Mutating a nanobody against ribosomal RNA large subunit methyltransferase H

The target, from Caldisericota: MKIKIFAVDRLKKDYNKMAALDYLERIKYYISIEVIEVTEEKLPKFISKENYNIILDEKGNELTSVELSQFIQKLLSSQSKDIAFFIGGAEGFSSEVKGKGDYTLSLSKLTLPHELARVILLEQIYRAFTIINNEKYHK

The starting nanobody: QVQLVESGGGLVQPRGSLRLSCAASGFTVRYFGMSWYRQAPGKEREMVSTINPEGDKTNYSDSVKGRFTISRDNAKNTVYLHMNSLKPEDTAVYYCNAIARRGLPWGQGTQVTVSS

Modelled complex:
């Protein structure tokens, strides 16, 4: 079981690339994780019954960092599928695509730029593991 | 059901060597960072060594650095701790666990006793 992040296109801004890499390497201390960059057209094709599929959408379920850590911990302990997060393009996901997911997550009620949303997701995944391990990163 | 079974401990003379094993069942170690911990009588359990999922990054506490080596064999679903140059202060029960899965039950551990 590992974490997969399916995202539209490469990061273009250098500061976003650096931030994403930093959090990605920190997460790799705890668990295998990969970022898979695909076209917006192909992204929904990677939603597979072999994964636990989490769709990112601003209208999804809002979790605190503590609640997200509990959710991830439950998935790690209660099932063996890979955990797949899906970050859409500018137009987001159709209702049909969201219906294929196992869970719909909101990072914020605020509209976020797509590159920043990826960085925030990675930071929140890292934060979740620090909470699971009682590390002082989360206060 | 997840189980972690530690083995390979024993009584050993100072400067001796031991190889500990941590066999997992109901849980695949391949994708997780793994750690060895130890607990001496009357003390808190302390982290001894860590290894990332890919096996290419390891960390050691200052007290064991240069003497202990953590490794993994994903085909056997097992993590190892090679202990060299053992000292009486290494006497403890040794445990393994996944770093990411803090809520996993601890195994019984394996006793390492270094005679004085």
């Amino acid at each position: 079981m590992k974490i997969k992040i399916f995202a539209v296109d490469r990061l273009k801004k250098d500061y976003n690339k650096m931030a994403a890499l930093d959090y990605l390497e920190r997460i790799k201390y705890y668990i295998s994780i990969e970022v898979i960059e695909v076209t917006e057209e192909k992204l929904p094709k990677f939603i597979s019954k072999e994964n636990y599929n989490i769709i990112l959408d601003e209208k999804g379920n809002e979790l605190t960092s503590v609640e997200l850590s509990q959710f991830i911990q439950k998935l790690l302990s209660s099932q063996s599928k890979d955990i797949a997060f899906f970050i859409g393009g500018a137009e987001g996901f159709s209702s049909e695509v969201k219906g294929k997911g196992d869970y719909t997550l909101s990072l914020s009620k605020l509209t976020l730029p797509h590159e920043l949303a990826r960085v925030i997701l990675l930071e929140q995944i890292y934060r979740a593991f620090t909470i699971i391990n009682n590390e002082k990163y989360h206060k | 059901q997840v189980q972690l079974v530690e083995s390979g401990g024993g009584l050993v003379q100072p400067r001796g060597s031991l190889r500990l094993s941590c066999a997992a069942s109901g849980f695949t170690v391949r994708y997780f960072g793994m750690s060895w911990y130890r607990q001496a009588p009357g003390k808190e359990r302390e982290m001894v060594s860590t290894i990332n999922p890919e096996g290419d990054k390891t960390n050691y506490s200052d007290s064991v650095k240069g003497r202990f080596t953590i490794s993994r064999d994903n085909a056997k679903n097992t993590v190892y701790l090679h202990m060299n140059s053992l000292k009486p202060e290494d006497t403890a029960v040794y445990y393994c666990n996944a770093i990411a899965r803090r809520g996993l039950p601890w195994g019984q551990g394996t006793q390492v006793t270094v005679s004085s």

The site combines the target's helical residues Tyr29, Tyr30, Leu76, Phe129 and Asn133 with loop residues Met1, Lys2, Ile31 and Ser32. Initially, the binder's CDR1 lies along target residues 30 to 32, CDR2 meets Tyr29, and CDR3 reaches across to Leu76 and Asn133. Numbering is sequential along each chain, not by an antibody scheme.

All structures and binding outcomes here are computed, and none comes from an experiment. Each variant mutates the incumbent, the best binder so far.

Following p.Tyr31Pro, how does the binder compare with the starting design? Prediction: it binds far worse. The binder's Tyr31, in CDR1, rests against target Met1, Lys2 and Ser32 and forms a backbone hydrogen bond with Ser32. With proline, no reliable pose emerges. Its ring restricts the backbone and removes the amide hydrogen, which may upset that pairing.

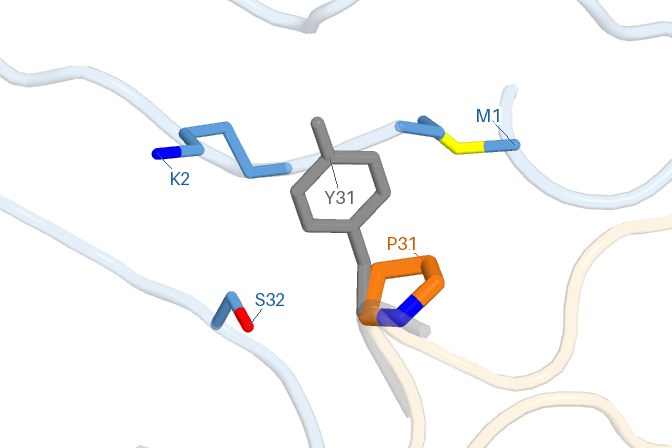
p.Tyr31Pro beside target Met1, Lys2 and Ser32, with the old side chain gray, the new one orange and the target's residues blue. Throughout, dashed lines are the polar contacts of just the one model drawn; the description keeps to bonds found in a majority of the models.

Does p.Tyr31Asp + p.Arg101Leu bring about stronger binding than the incumbent's? Prediction: yes, stronger binding results. The binder's Asp31 keeps the backbone pairing with target Ser32 and adds a hydrogen bond to the Met1 backbone. In CDR3, Leu101 gives up arginine's hydrogen bond to target Leu76 but still packs there, a natural hydrophobic match. Either could be responsible, and both are carried forward.

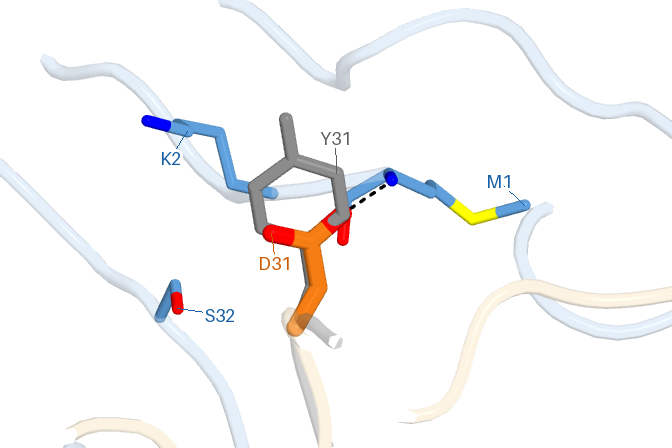
p.Tyr31Asp with target Met1, Lys2 and Ser32.

Is binding preserved, improved or reduced following p.Gly33Arg + p.Thr50Asp? Prediction: greatly reduced. The binder's Gly33 pairs its backbone with target Tyr30, and Thr50 in CDR2 leans on Tyr29. The variant has no dependable pose. Arginine may crowd the backbone contact, or aspartate may sit poorly against an aromatic ring.

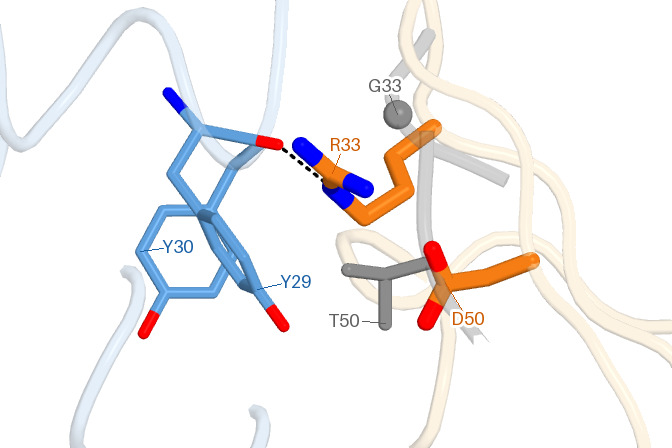
p.Gly33Arg + p.Thr50Asp with target Tyr29 and Tyr30.

After p.Pro53Asp, how does binding compare with the incumbent's? Prediction: it is far worse. The binder's Pro53, in CDR2, lies against target Ile31, whereas the aspartate variant cannot be placed with confidence. A charge probably suits this nonpolar contact badly, and the loop may also miss proline's rigidity.

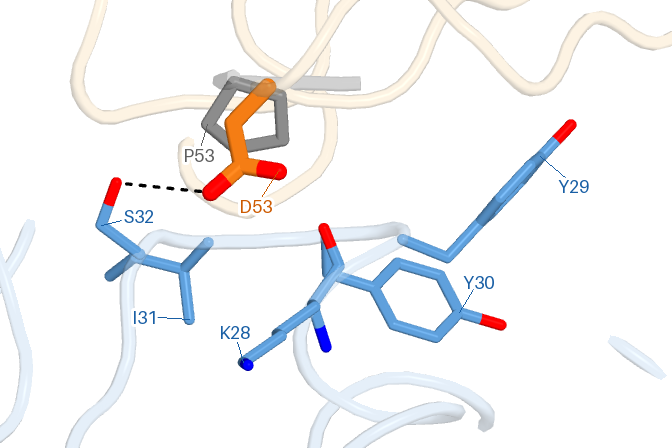
p.Pro53Asp with target residues Lys28 through Ser32.

Does p.Val29Phe strengthen binding? Prediction: yes, it does. Neither residue at this CDR1 position makes steady contact with the target. Elsewhere, though, the binder's Asp31 gains packing against target Ser32, Phe32 against Lys2, and Leu101 against Ser77. The larger side chain may help indirectly by settling the loop. Phe29 joins the incumbent.

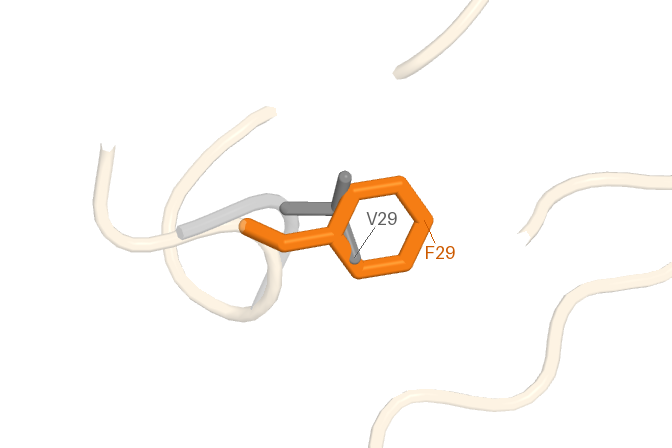
p.Val29Phe, with no target residue near enough to draw.

Is binding preserved, improved or reduced by p.Asp31Tyr + p.Leu101Phe? Prediction: sharply reduced. In the incumbent, the binder's Asp31 touches target Lys2 and hydrogen-bonds to Ser32, despite the like charge of target Asp82 nearby, while Leu101 sits against Leu76 and Ser77. No convincing pose survives the two aromatic replacements. Bulk may be the trouble, but the starting design accommodates Tyr31, and the blame cannot be divided.

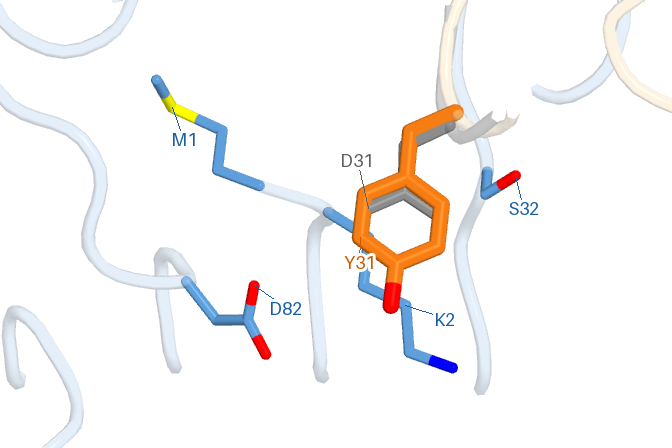
p.Asp31Tyr with target Met1, Lys2, Ser32 and Asp82.

Following p.Phe32Leu + p.Ile99Asp, how does the binder compare with the incumbent? Prediction: it binds far worse. The binder's Phe32 covers target Lys2 and Ile31, while Ile99 in CDR3 packs against Tyr29 and Tyr30 and has a backbone hydrogen bond with Asn133. The variant's placement is uncertain. Leucine offers less surface and aspartate brings charge to the tyrosine rings, so either could hurt.

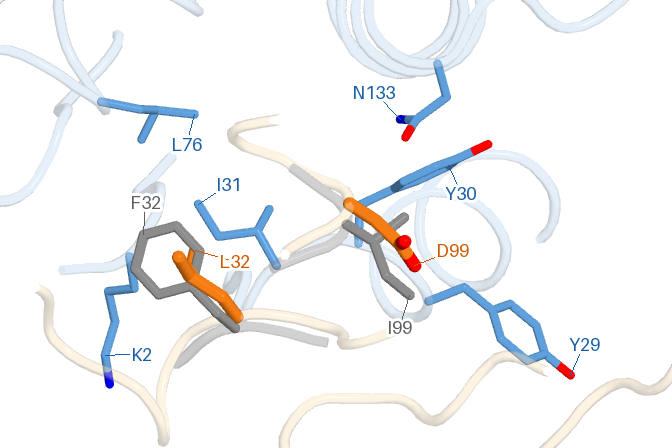
p.Phe32Leu + p.Ile99Asp with target Lys2, Tyr29, Tyr30, Ile31, Leu76 and Asn133.

Does p.Arg102Lys + p.Leu104Tyr bring about stronger binding? Prediction: no, binding weakens greatly. Both positions lie in the binder's CDR3. Lys102 retains arginine's packing on target Asn133 and adds a hydrogen bond to its backbone, while Tyr104 touches target Gln73 as leucine does. These contacts do not explain the loss.

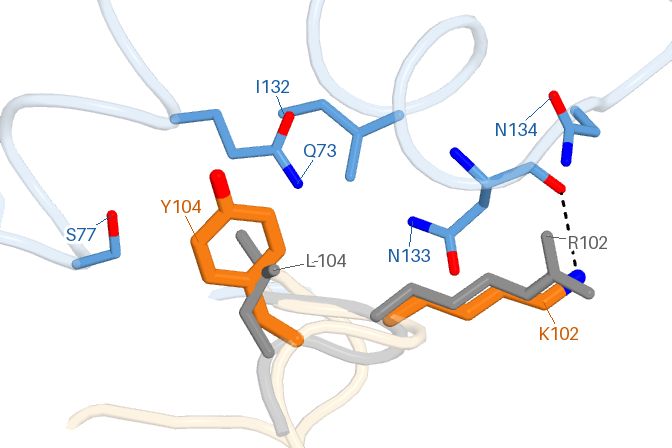
p.Arg102Lys + p.Leu104Tyr with target Gln73, Ser77, Ile132, Asn133 and Asn134.

Is binding preserved, improved or reduced following p.Asp31Tyr + p.Lys57Arg? Prediction: greatly reduced. In the incumbent, the binder's Asp31 hydrogen-bonds to target Ser32, and Lys57 in CDR2 forms a salt bridge with target Glu25. Although arginine keeps the positive charge, no trustworthy pose is found. The return of Tyr31 is a suspect again, but it is not tested alone.

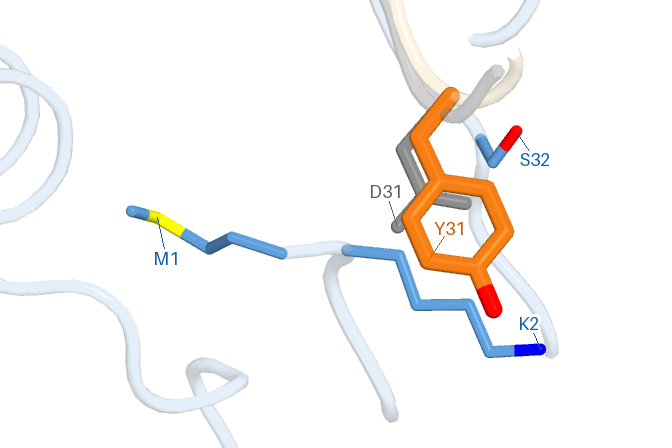
p.Asp31Tyr with target Met1, Lys2 and Ser32.

With p.Asp31Tyr + p.Ile99Lys, how does the binder compare with the incumbent? Prediction: it binds worse. The binder's Tyr31 fits against target Met1, Lys2 and Ser32, keeping the backbone pairing but losing aspartate's additional hydrogen bond to Ser32. Lys99 retains isoleucine's contacts and adds a salt bridge to target Glu135. The new ion pair may not make up for the lost hydrogen bond or for placing a charge beside the tyrosines.

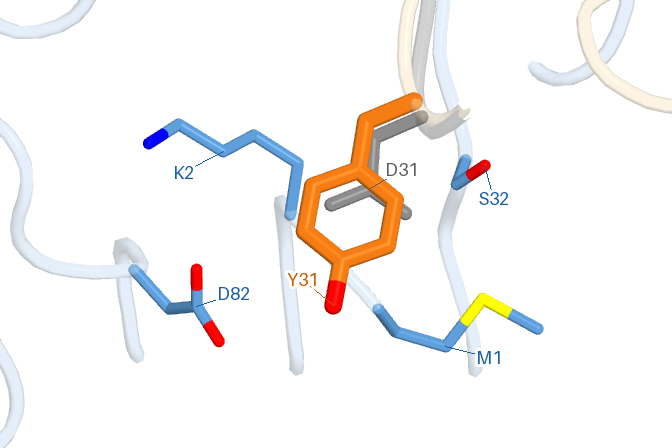
p.Asp31Tyr with target Met1, Lys2, Ser32 and Asp82.

Does p.Asp56Asn bring about stronger binding? Prediction: no, binding roughly matches the incumbent's. Neither residue at this CDR2 position engages the target consistently, which probably explains why removing the charge matters little. The incumbent keeps Asp56.

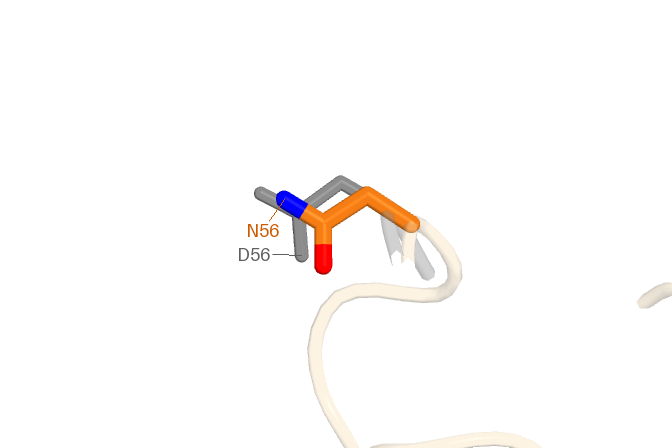
p.Asp56Asn, with no target residue within drawing range.

Is binding preserved, improved or reduced by p.Gly33Tyr? Prediction: severely reduced. The binder's Gly33 hydrogen-bonds backbone to backbone with target Tyr30, and tyrosine leaves no credible pose. Together with the earlier arginine variant, this single mutation suggests that the close approach leaves no room for a large side chain.

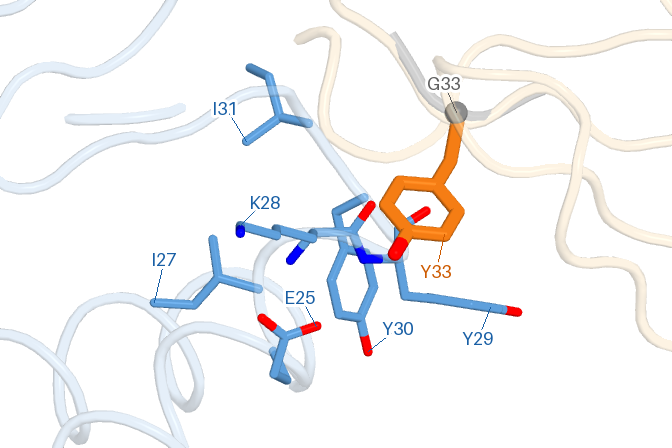
p.Gly33Tyr laid onto the earlier design's pose, with target Glu25 and Ile27 through Ile31.

Following p.Ile99Met, how does the binder compare with the incumbent? Prediction: it binds better. The binder's Met99 keeps the packing against target Tyr29 and Tyr30 and the backbone hydrogen bond with Asn133. CDR2 also engages target Tyr29 more fully, through packing by Asn52 and Lys57 and a backbone hydrogen bond involving Asn59. Flexible, uncharged methionine may let the binder settle better around the rings. It is carried forward.

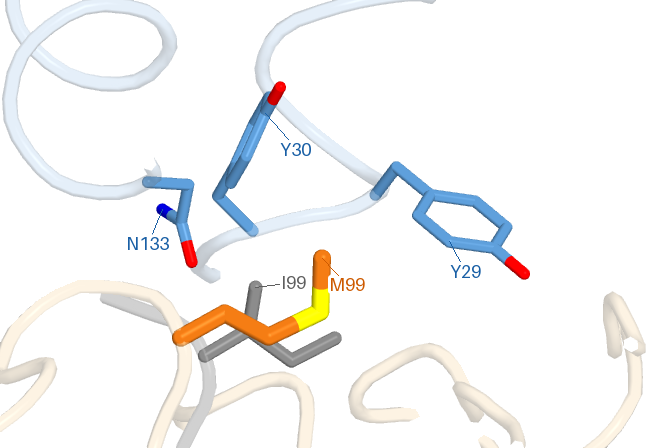
p.Ile99Met with target Tyr29, Tyr30 and Asn133.

Does p.Thr28Gly + p.Asn59Arg + p.Ala100Gly + p.Arg102Leu bring about stronger binding? Prediction: yes, stronger binding results. The binder's position 28, in CDR1, has no steady target contact either way. Arg59 keeps the backbone hydrogen bond with target Tyr29 and trades asparagine's other hydrogen bond for packing. Gly100 gives up alanine's packing on target Ile31 and Phe129 and only grazes the surface. Leu102 preserves arginine's contacts with target Gln73, Ile132 and Asn133.

Meanwhile, the binder's Thr50 gains a hydrogen bond with target Tyr29, Pro53 reaches both tyrosines, and Asp31 no longer lies close to target Asp82. The binder may be seating itself differently, but no single mutation can take the credit. All four are kept.

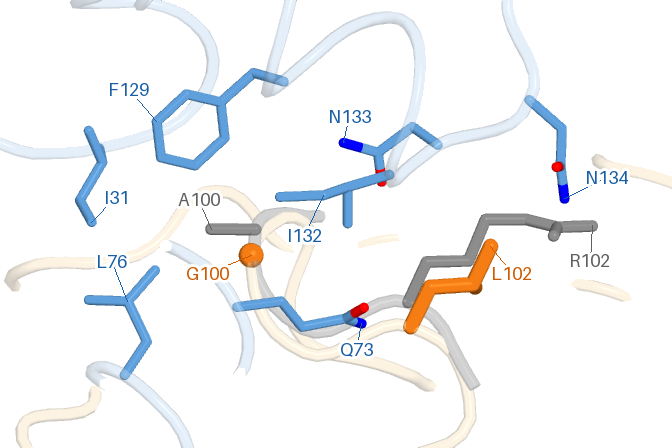
p.Ala100Gly and p.Arg102Leu with target Ile31, Gln73, Leu76, Phe129, Ile132, Asn133 and Asn134.

Is binding preserved, improved or reduced following p.Asp31Asn + p.Met99Leu + p.Gly100Ala + p.Leu102Arg? Prediction: greatly reduced. The binder's Asn31 keeps its bonds to target Ser32 but shifts from Lys2 to Met1. Leu99 holds the tyrosines but loses packing on target Asn133, and Ala100 regains Ile31 and Phe129. Arg102 hydrogen-bonds to the backbone of target Ile132 but loses Gln73 and Asn133. Elsewhere, the binder's Phe32 parts from target Lys2 and Leu76, and Pro53 from Tyr30. These scattered losses suggest a poorer overall fit, with no one culprit.

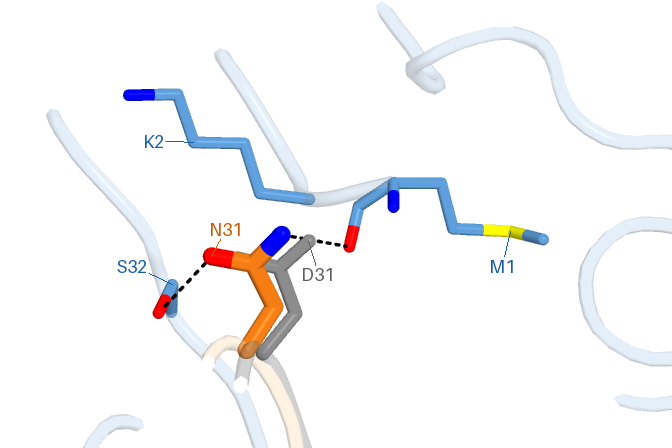
p.Asp31Asn with target Met1, Lys2 and Ser32.

The best design overall therefore carries p.Thr28Gly + p.Val29Phe + p.Tyr31Asp + p.Asn59Arg + p.Ile99Met + p.Ala100Gly + p.Arg101Leu + p.Arg102Leu. It is predicted to bind far better than the starting nanobody, through a confidently modelled interface.

Its sequence: QVQLVESGGGLVQPRGSLRLSCAASGFGFRDFGMSWYRQAPGKEREMVSTINPEGDKTRYSDSVKGRFTISRDNAKNTVYLHMNSLKPEDTAVYYCNAMGLLGLPWGQGTQVTVSS

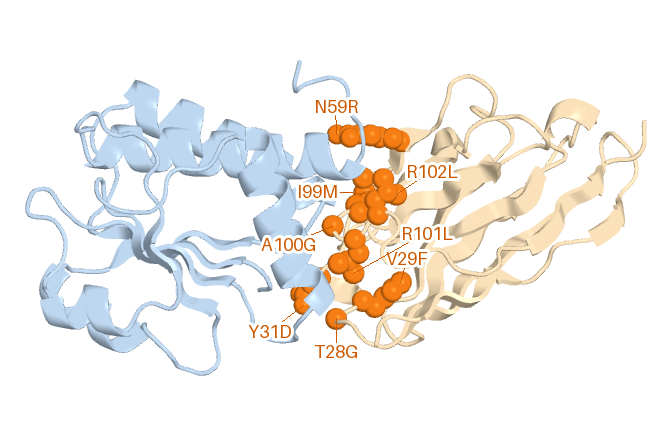
The whole final complex, with the target pale blue, the binder pale orange and the side chains that differ from the start as orange spheres.

For this target, the predictions favor a binder that pairs its backbone with target Tyr30 and Ser32 and surrounds target Tyr29. In CDR1, that means tiny Gly33, aromatic Phe32 and small, hydrogen-bonding Asp31, with Phe29 apparently supporting the loop. In CDR2, it means nonpolar Pro53, with Thr50, Asn52, Lys57 and Arg59 gathered at target Tyr29. In CDR3, they favor flexible, hydrophobic Met99 against the tyrosines, and leucines at 101, 102 and 104 over the target surface formed by Gln73, Leu76, Ser77, Ile132 and Asn133. Single mutations support binder positions 29, 33, 53 and 99 most directly, while most other preferences rest on combined changes or modelled contacts.

The predictions argue against proline at binder position 31, bulk at 33 and aspartate at 53. More tentatively, they discourage charge at 99, a return to tyrosine at 31, and aromatic rings at 101 or 104. An extra hydrogen bond or salt bridge does not by itself ensure better predicted binding.